Q: The target is a DUF4440 domain-containing protein from Exiguobacterium: MTLENTMHQLQESMLKGDLTQVSHLLSPEFTFIDALGRSFDAETYLDHYVDPENIRWLSRTDDFSYIDHFEDTAIQYSLTEDRFEYGTTQYVGRFRVVSVYRATTEGWKWHFGQLTSLDPS

The starting nanobody, numbered sequentially like the target, is: QVQLVESGGGLVQPGGRLRLSCAASGFTSYPISMQWYRQSPGTERELVAAIILGFGLIDYGDSVKGRFTISRDNAKTTVYLEMNSLKPEDTATYYCSARASSTDYWGRGTQVTVSS

A: All structures and binding outcomes here are computed predictions, not measurements.

Q: What does Y30F+L53Y+G54L do in the binder's CDR1 and CDR2?

A: The baseline, our starting design, has no reliable pose to show what these residues touch. The variant is predicted to bind more weakly. It also lacks a dependable pose, so contacts cannot explain why.

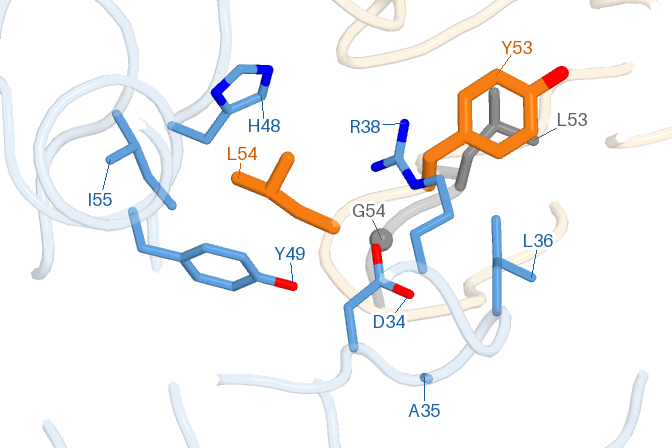
G54L and L53Y near target A35, L36 and Y49, with old side chains gray, new ones orange and target residues blue. Here and below, any dashes link polar atoms that lie close in one sampled model; the description keeps to bonds found in a majority of the models.

Q: What about I32K in CDR1?

A: The isoleucine's partners are unknown. Predicted binding weakens, and the lysine cannot be placed with confidence either.

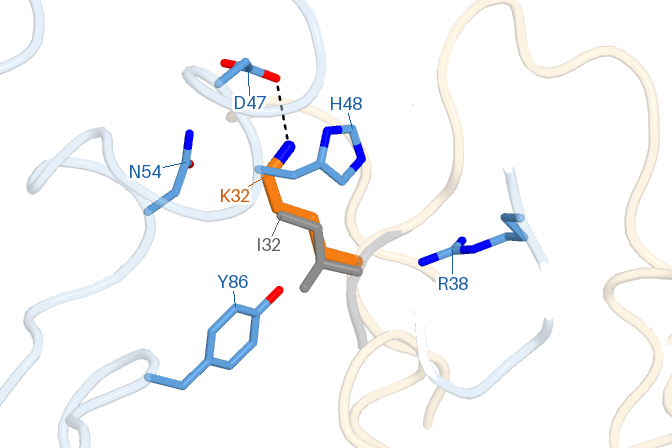
I32K with target D47, H48 and N54.

Q: And S29G+L53F+S102L, one mutation in each CDR?

A: Again there are no trustworthy starting contacts. This variant is predicted to bind more weakly, with its placement unresolved.

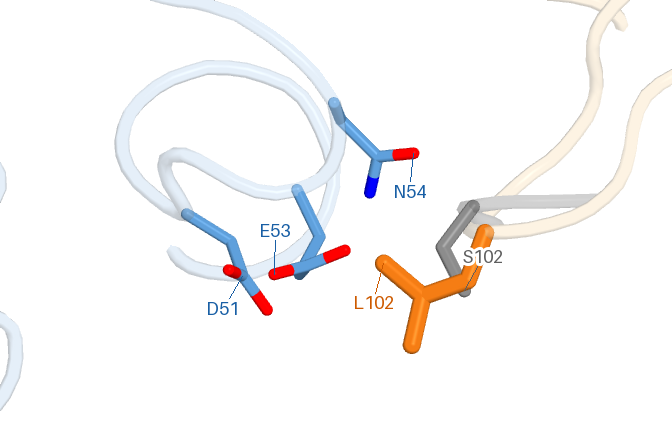
S102L with target D51, E53 and N54.

Q: How does I58T in CDR2 fare?

A: Binder I58 has no established partners. Predicted binding is about unchanged with the smaller, polar threonine, and the pose remains uncertain. The baseline stays.

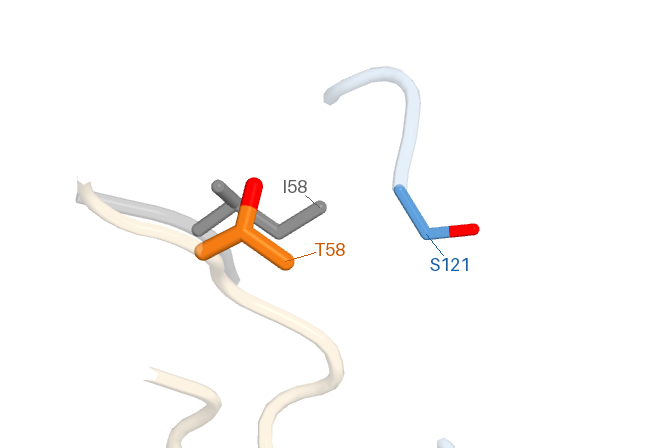
I58T with target S121.

Q: What happens with G54R in CDR2?

A: The glycine's position against the target is unclear. With arginine the nanobody is predicted to bind more weakly, and no credible pose supplies a reason.

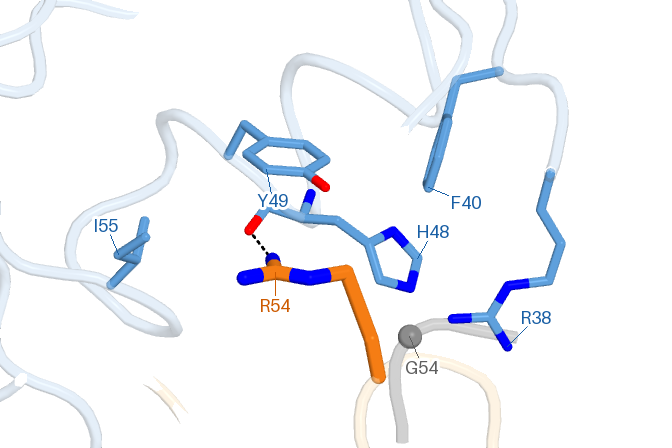
G54R near target R38, H48 and Y49, with the old binder overlaid on the new pose.

Q: And G54S?

A: Replacing that same glycine gives a variant predicted to bind far more tightly, and it becomes the baseline. A pose now emerges: binder S54 hydrogen-bonds to target H48, makes a backbone-to-backbone hydrogen bond with target A35, and meets target Y49 through packing and a backbone hydrogen bond. A small polar side chain probably fits where arginine is too bulky, and may steady the loop better than glycine.

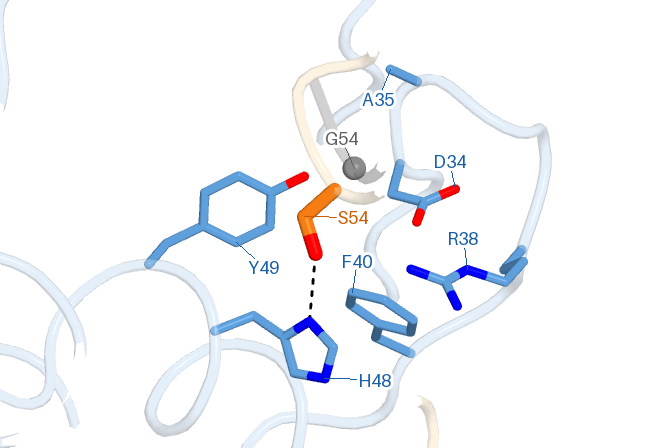
G54S with target A35, H48 and Y49.

Q: What does S54F+F55W+G56E do to that loop?

A: Binder S54 makes those bonds, while G56 grazes target A35 and S117. Binder F55 nestles among target Y49, I55, W57, F84, F95 and L115. Predicted binding is far weaker, and the pose becomes unreliable. The larger residues may overcrowd the site, though none can be blamed individually.

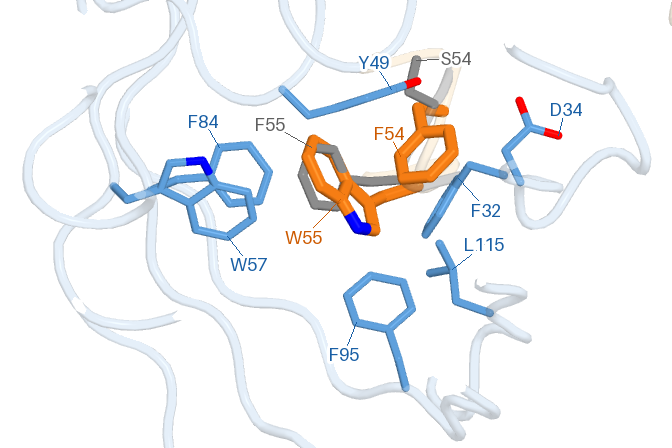
F55W and S54F with target Y49, W57, F84 and F95.

Q: How about I52E+S54T+L57W, also in CDR2?

A: Besides the serine, this replaces binder I52, against target Y86 and Y91, and binder L57, against target F84, Y91, G93 and F95. The variant is predicted to bind far more weakly.

On the target, the glutamate keeps only Y86, the threonine trades the serine's bonds for one to R38, and the tryptophan meets F84, Y86 and Y91. Binder A50 and I58 gain contacts while P31, I32 and L53 lose some, suggesting that the combination shifts the fit.

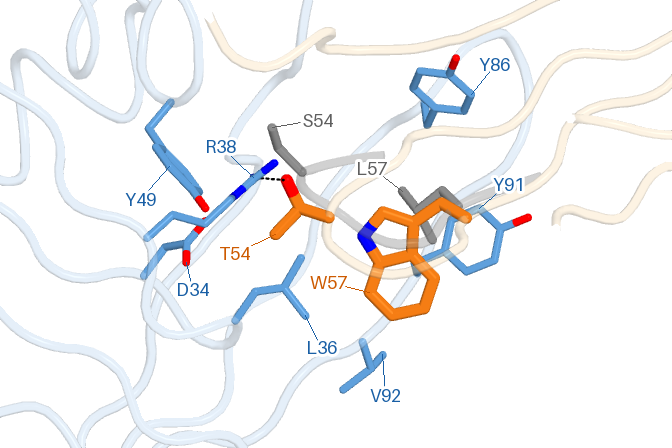
L57W and S54T near target R38, Y86 and Y91, with the old binder overlaid on the new pose.

Q: What comes of D59L in CDR2?

A: The aspartate rests against target Y91. Predicted binding is essentially level, so the baseline stays. Leucine keeps that packing, suggesting the charge is dispensable, although binder S102 loses its hydrogen bond to target E53.

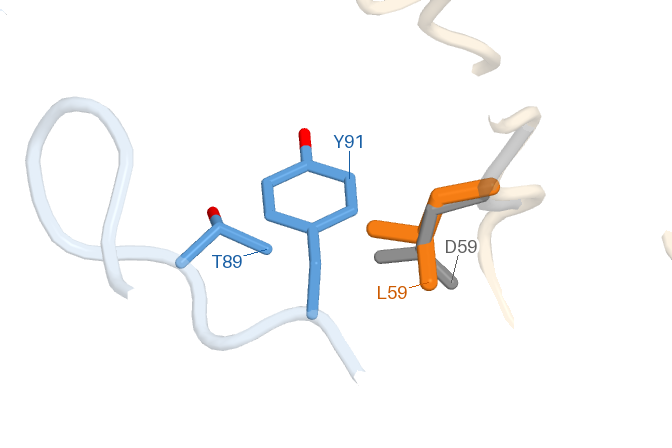
D59L with target T89 and Y91.

Q: And G56V in the same loop?

A: The glycine only brushes target A35 and S117. The variant is predicted to bind more weakly. Valine presses against target A35 and L36, but binder L57 loses target F95. Glycine may allow a loop shape that seats its neighbor better.

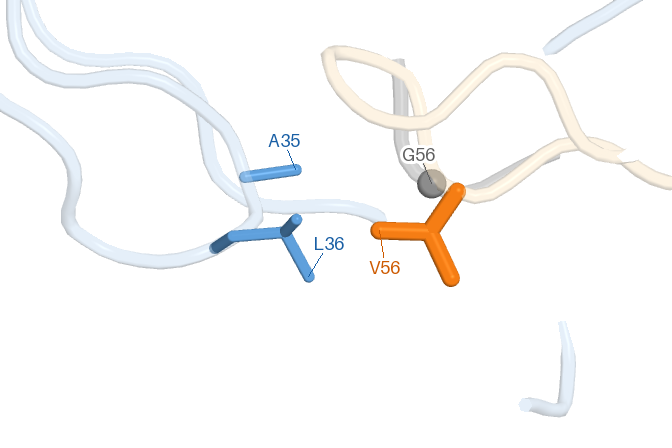
G56V with target A35 and L36.

Q: What does I52R do?

A: This CDR2 isoleucine lies against target Y86 and Y91. Much weaker binding is predicted, with no dependable pose. A long, charged side chain probably suits that aromatic surface poorly.

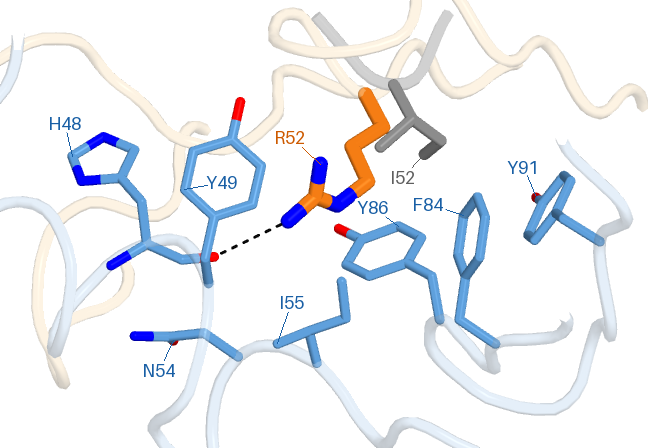
I52R with target F84, Y86 and Y91.

Q: How about L53I next door?

A: The leucine touches target L36. Modelled binding weakens. Isoleucine keeps that contact, but binder Y30, P31 and S102 lose hydrogen bonds to target H48, R38 and E53, respectively, while S102 gains a backbone bond to target N54. Branching nearer the backbone may nudge the surrounding loops.

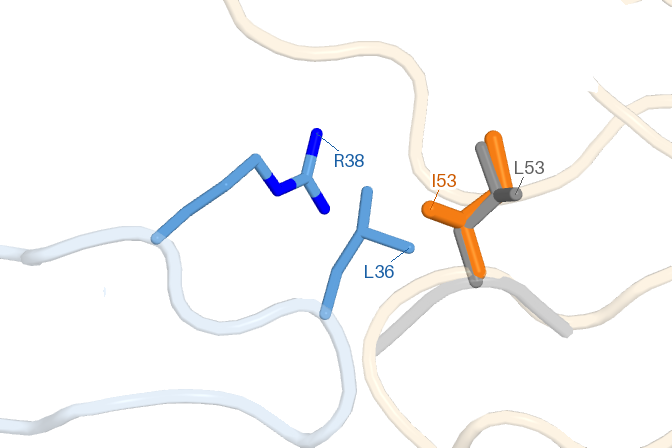
L53I with target L36 and R38.

Q: What happens with R99N in CDR3?

A: The arginine hydrogen-bonds to the target's E53 backbone and N54, and leans on its Y86. This variant is predicted to bind more weakly. Asparagine just skims target N54, apparently too short to replace those interactions.

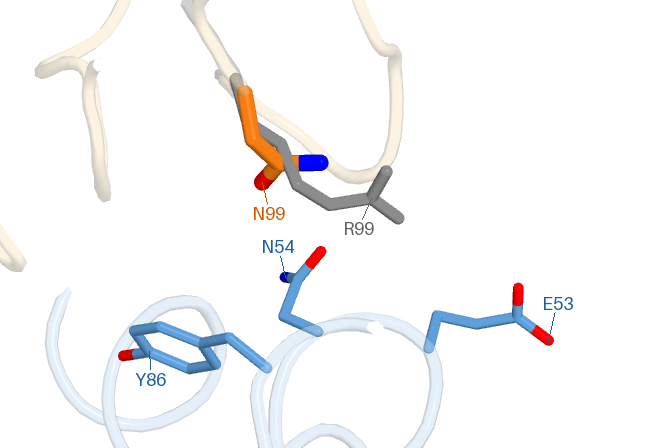
R99N with target E53, N54 and Y86.

Q: And S33N+D59Y+R99W, across the three CDRs?

A: Binder S33 touches target Y86, D59 touches target Y91, and R99 makes the bonds just described. Predicted binding is far weaker.

The asparagine scarcely reaches target Y86, while the tyrosine keeps target Y91. The tryptophan lies against target N54, Y86 and G87 without arginine's hydrogen bonds. Backbone bonds from binder P31 to target R38 and binder S54 to target A35 also disappear. Together, these losses probably outweigh the new packing.

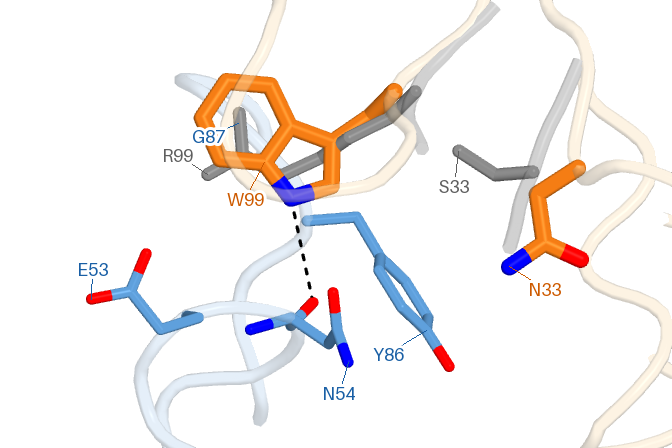
R99W and S33N near target N54, Y86 and G87, with the old binder overlaid on the new pose.

Q: How does L57Y in CDR2 fare?

A: The leucine sits among target F84, Y91, G93 and F95. With tyrosine the nanobody is predicted to bind far more weakly, and its placement becomes uncertain. This largely hydrophobic patch may lack room for a bigger, rigid ring.

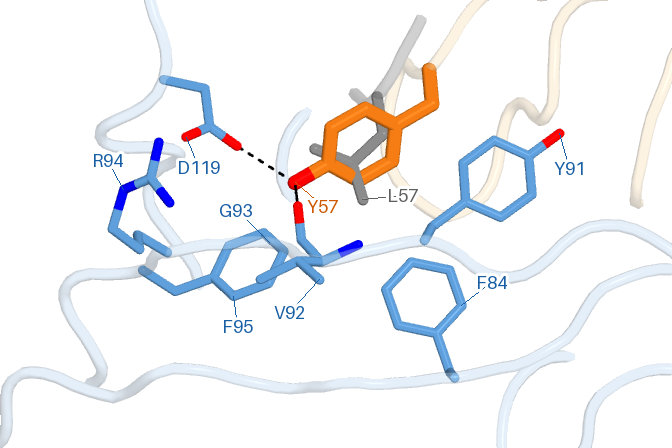
L57Y with target F84, Y91, G93 and F95.

Q: What about I32K+D59S+A100G, one mutation per CDR?

A: Binder I32 contacts target H48, N54 and Y86, binder D59 rests on target Y91, and binder A100 has no consistent partner. The variant is predicted to bind more tightly and becomes the baseline.

The lysine keeps target H48 and N54, leaves Y86 and forms a salt bridge with D47. The serine adds a hydrogen bond to its packing against target Y91, and the glycine touches nothing on the target consistently. Binder S33 loses target Y86, and binder S102 its bond to target E53.

The new polar interactions plausibly help, but no mutation is isolated here. I32K alone weakens predicted binding in the starting design, so any benefit may depend on binder S54 or the accompanying mutations.

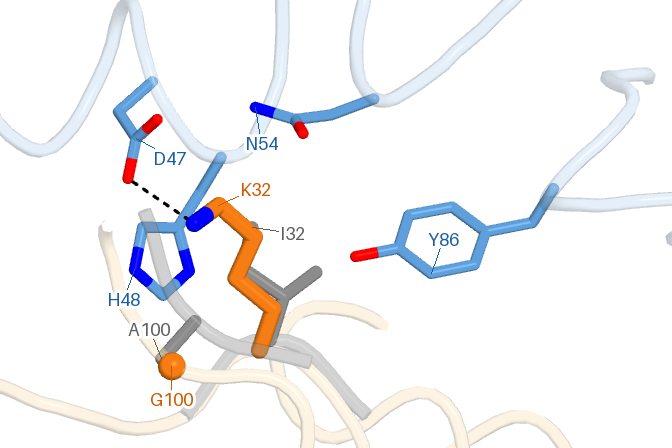
I32K and A100G with target D47, H48, N54 and Y86.

Q: Which design comes out best overall?

A: The one carrying I32K+G54S+D59S+A100G, predicted to bind far more tightly than the start, with a confidently modelled interface: QVQLVESGGGLVQPGGRLRLSCAASGFTSYPKSMQWYRQSPGTERELVAAIILSFGLISYGDSVKGRFTISRDNAKTTVYLEMNSLKPEDTATYYCSARGSSTDYWGRGTQVTVSS

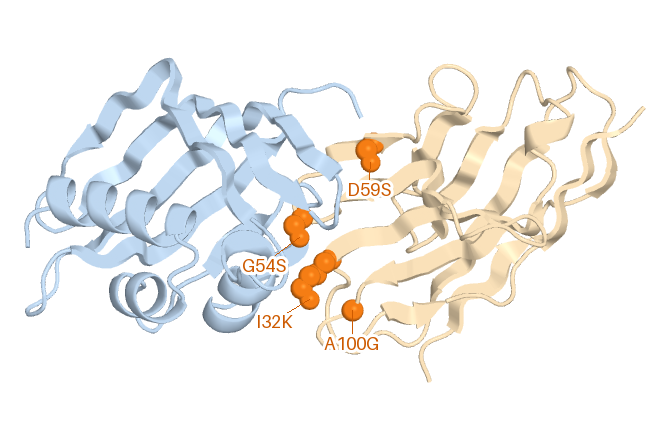
The final complex, with target pale blue, binder pale orange and side chains differing from the start as orange spheres.

Q: What does this target want from a binder?

A: The predictions favor an interface centered on CDR2, with a small, polar serine at binder position 54 beside target A35, H48 and Y49. Around it, they favor hydrophobic binder residues: I52 against target Y86 and Y91, L53 against target L36, F55 in the largely aromatic pocket around target W57, and L57 against target F84, Y91 and F95.

Further out, they favor a long hydrogen-bond donor, binder R99, reaching target E53 and N54. In combination with binder G100, they also favor binder K32 pairing with target D47 and binder S59 bonding to target Y91. Binder Y30 and P31 add backbone hydrogen bonds to target H48 and R38.

On the binder, the predictions argue against charge at 52, bulk at 54, beta-branching at 53 or 56, large aromatics at 57 and shortening R99. Added packing tends not to pay in these models when it costs existing contacts.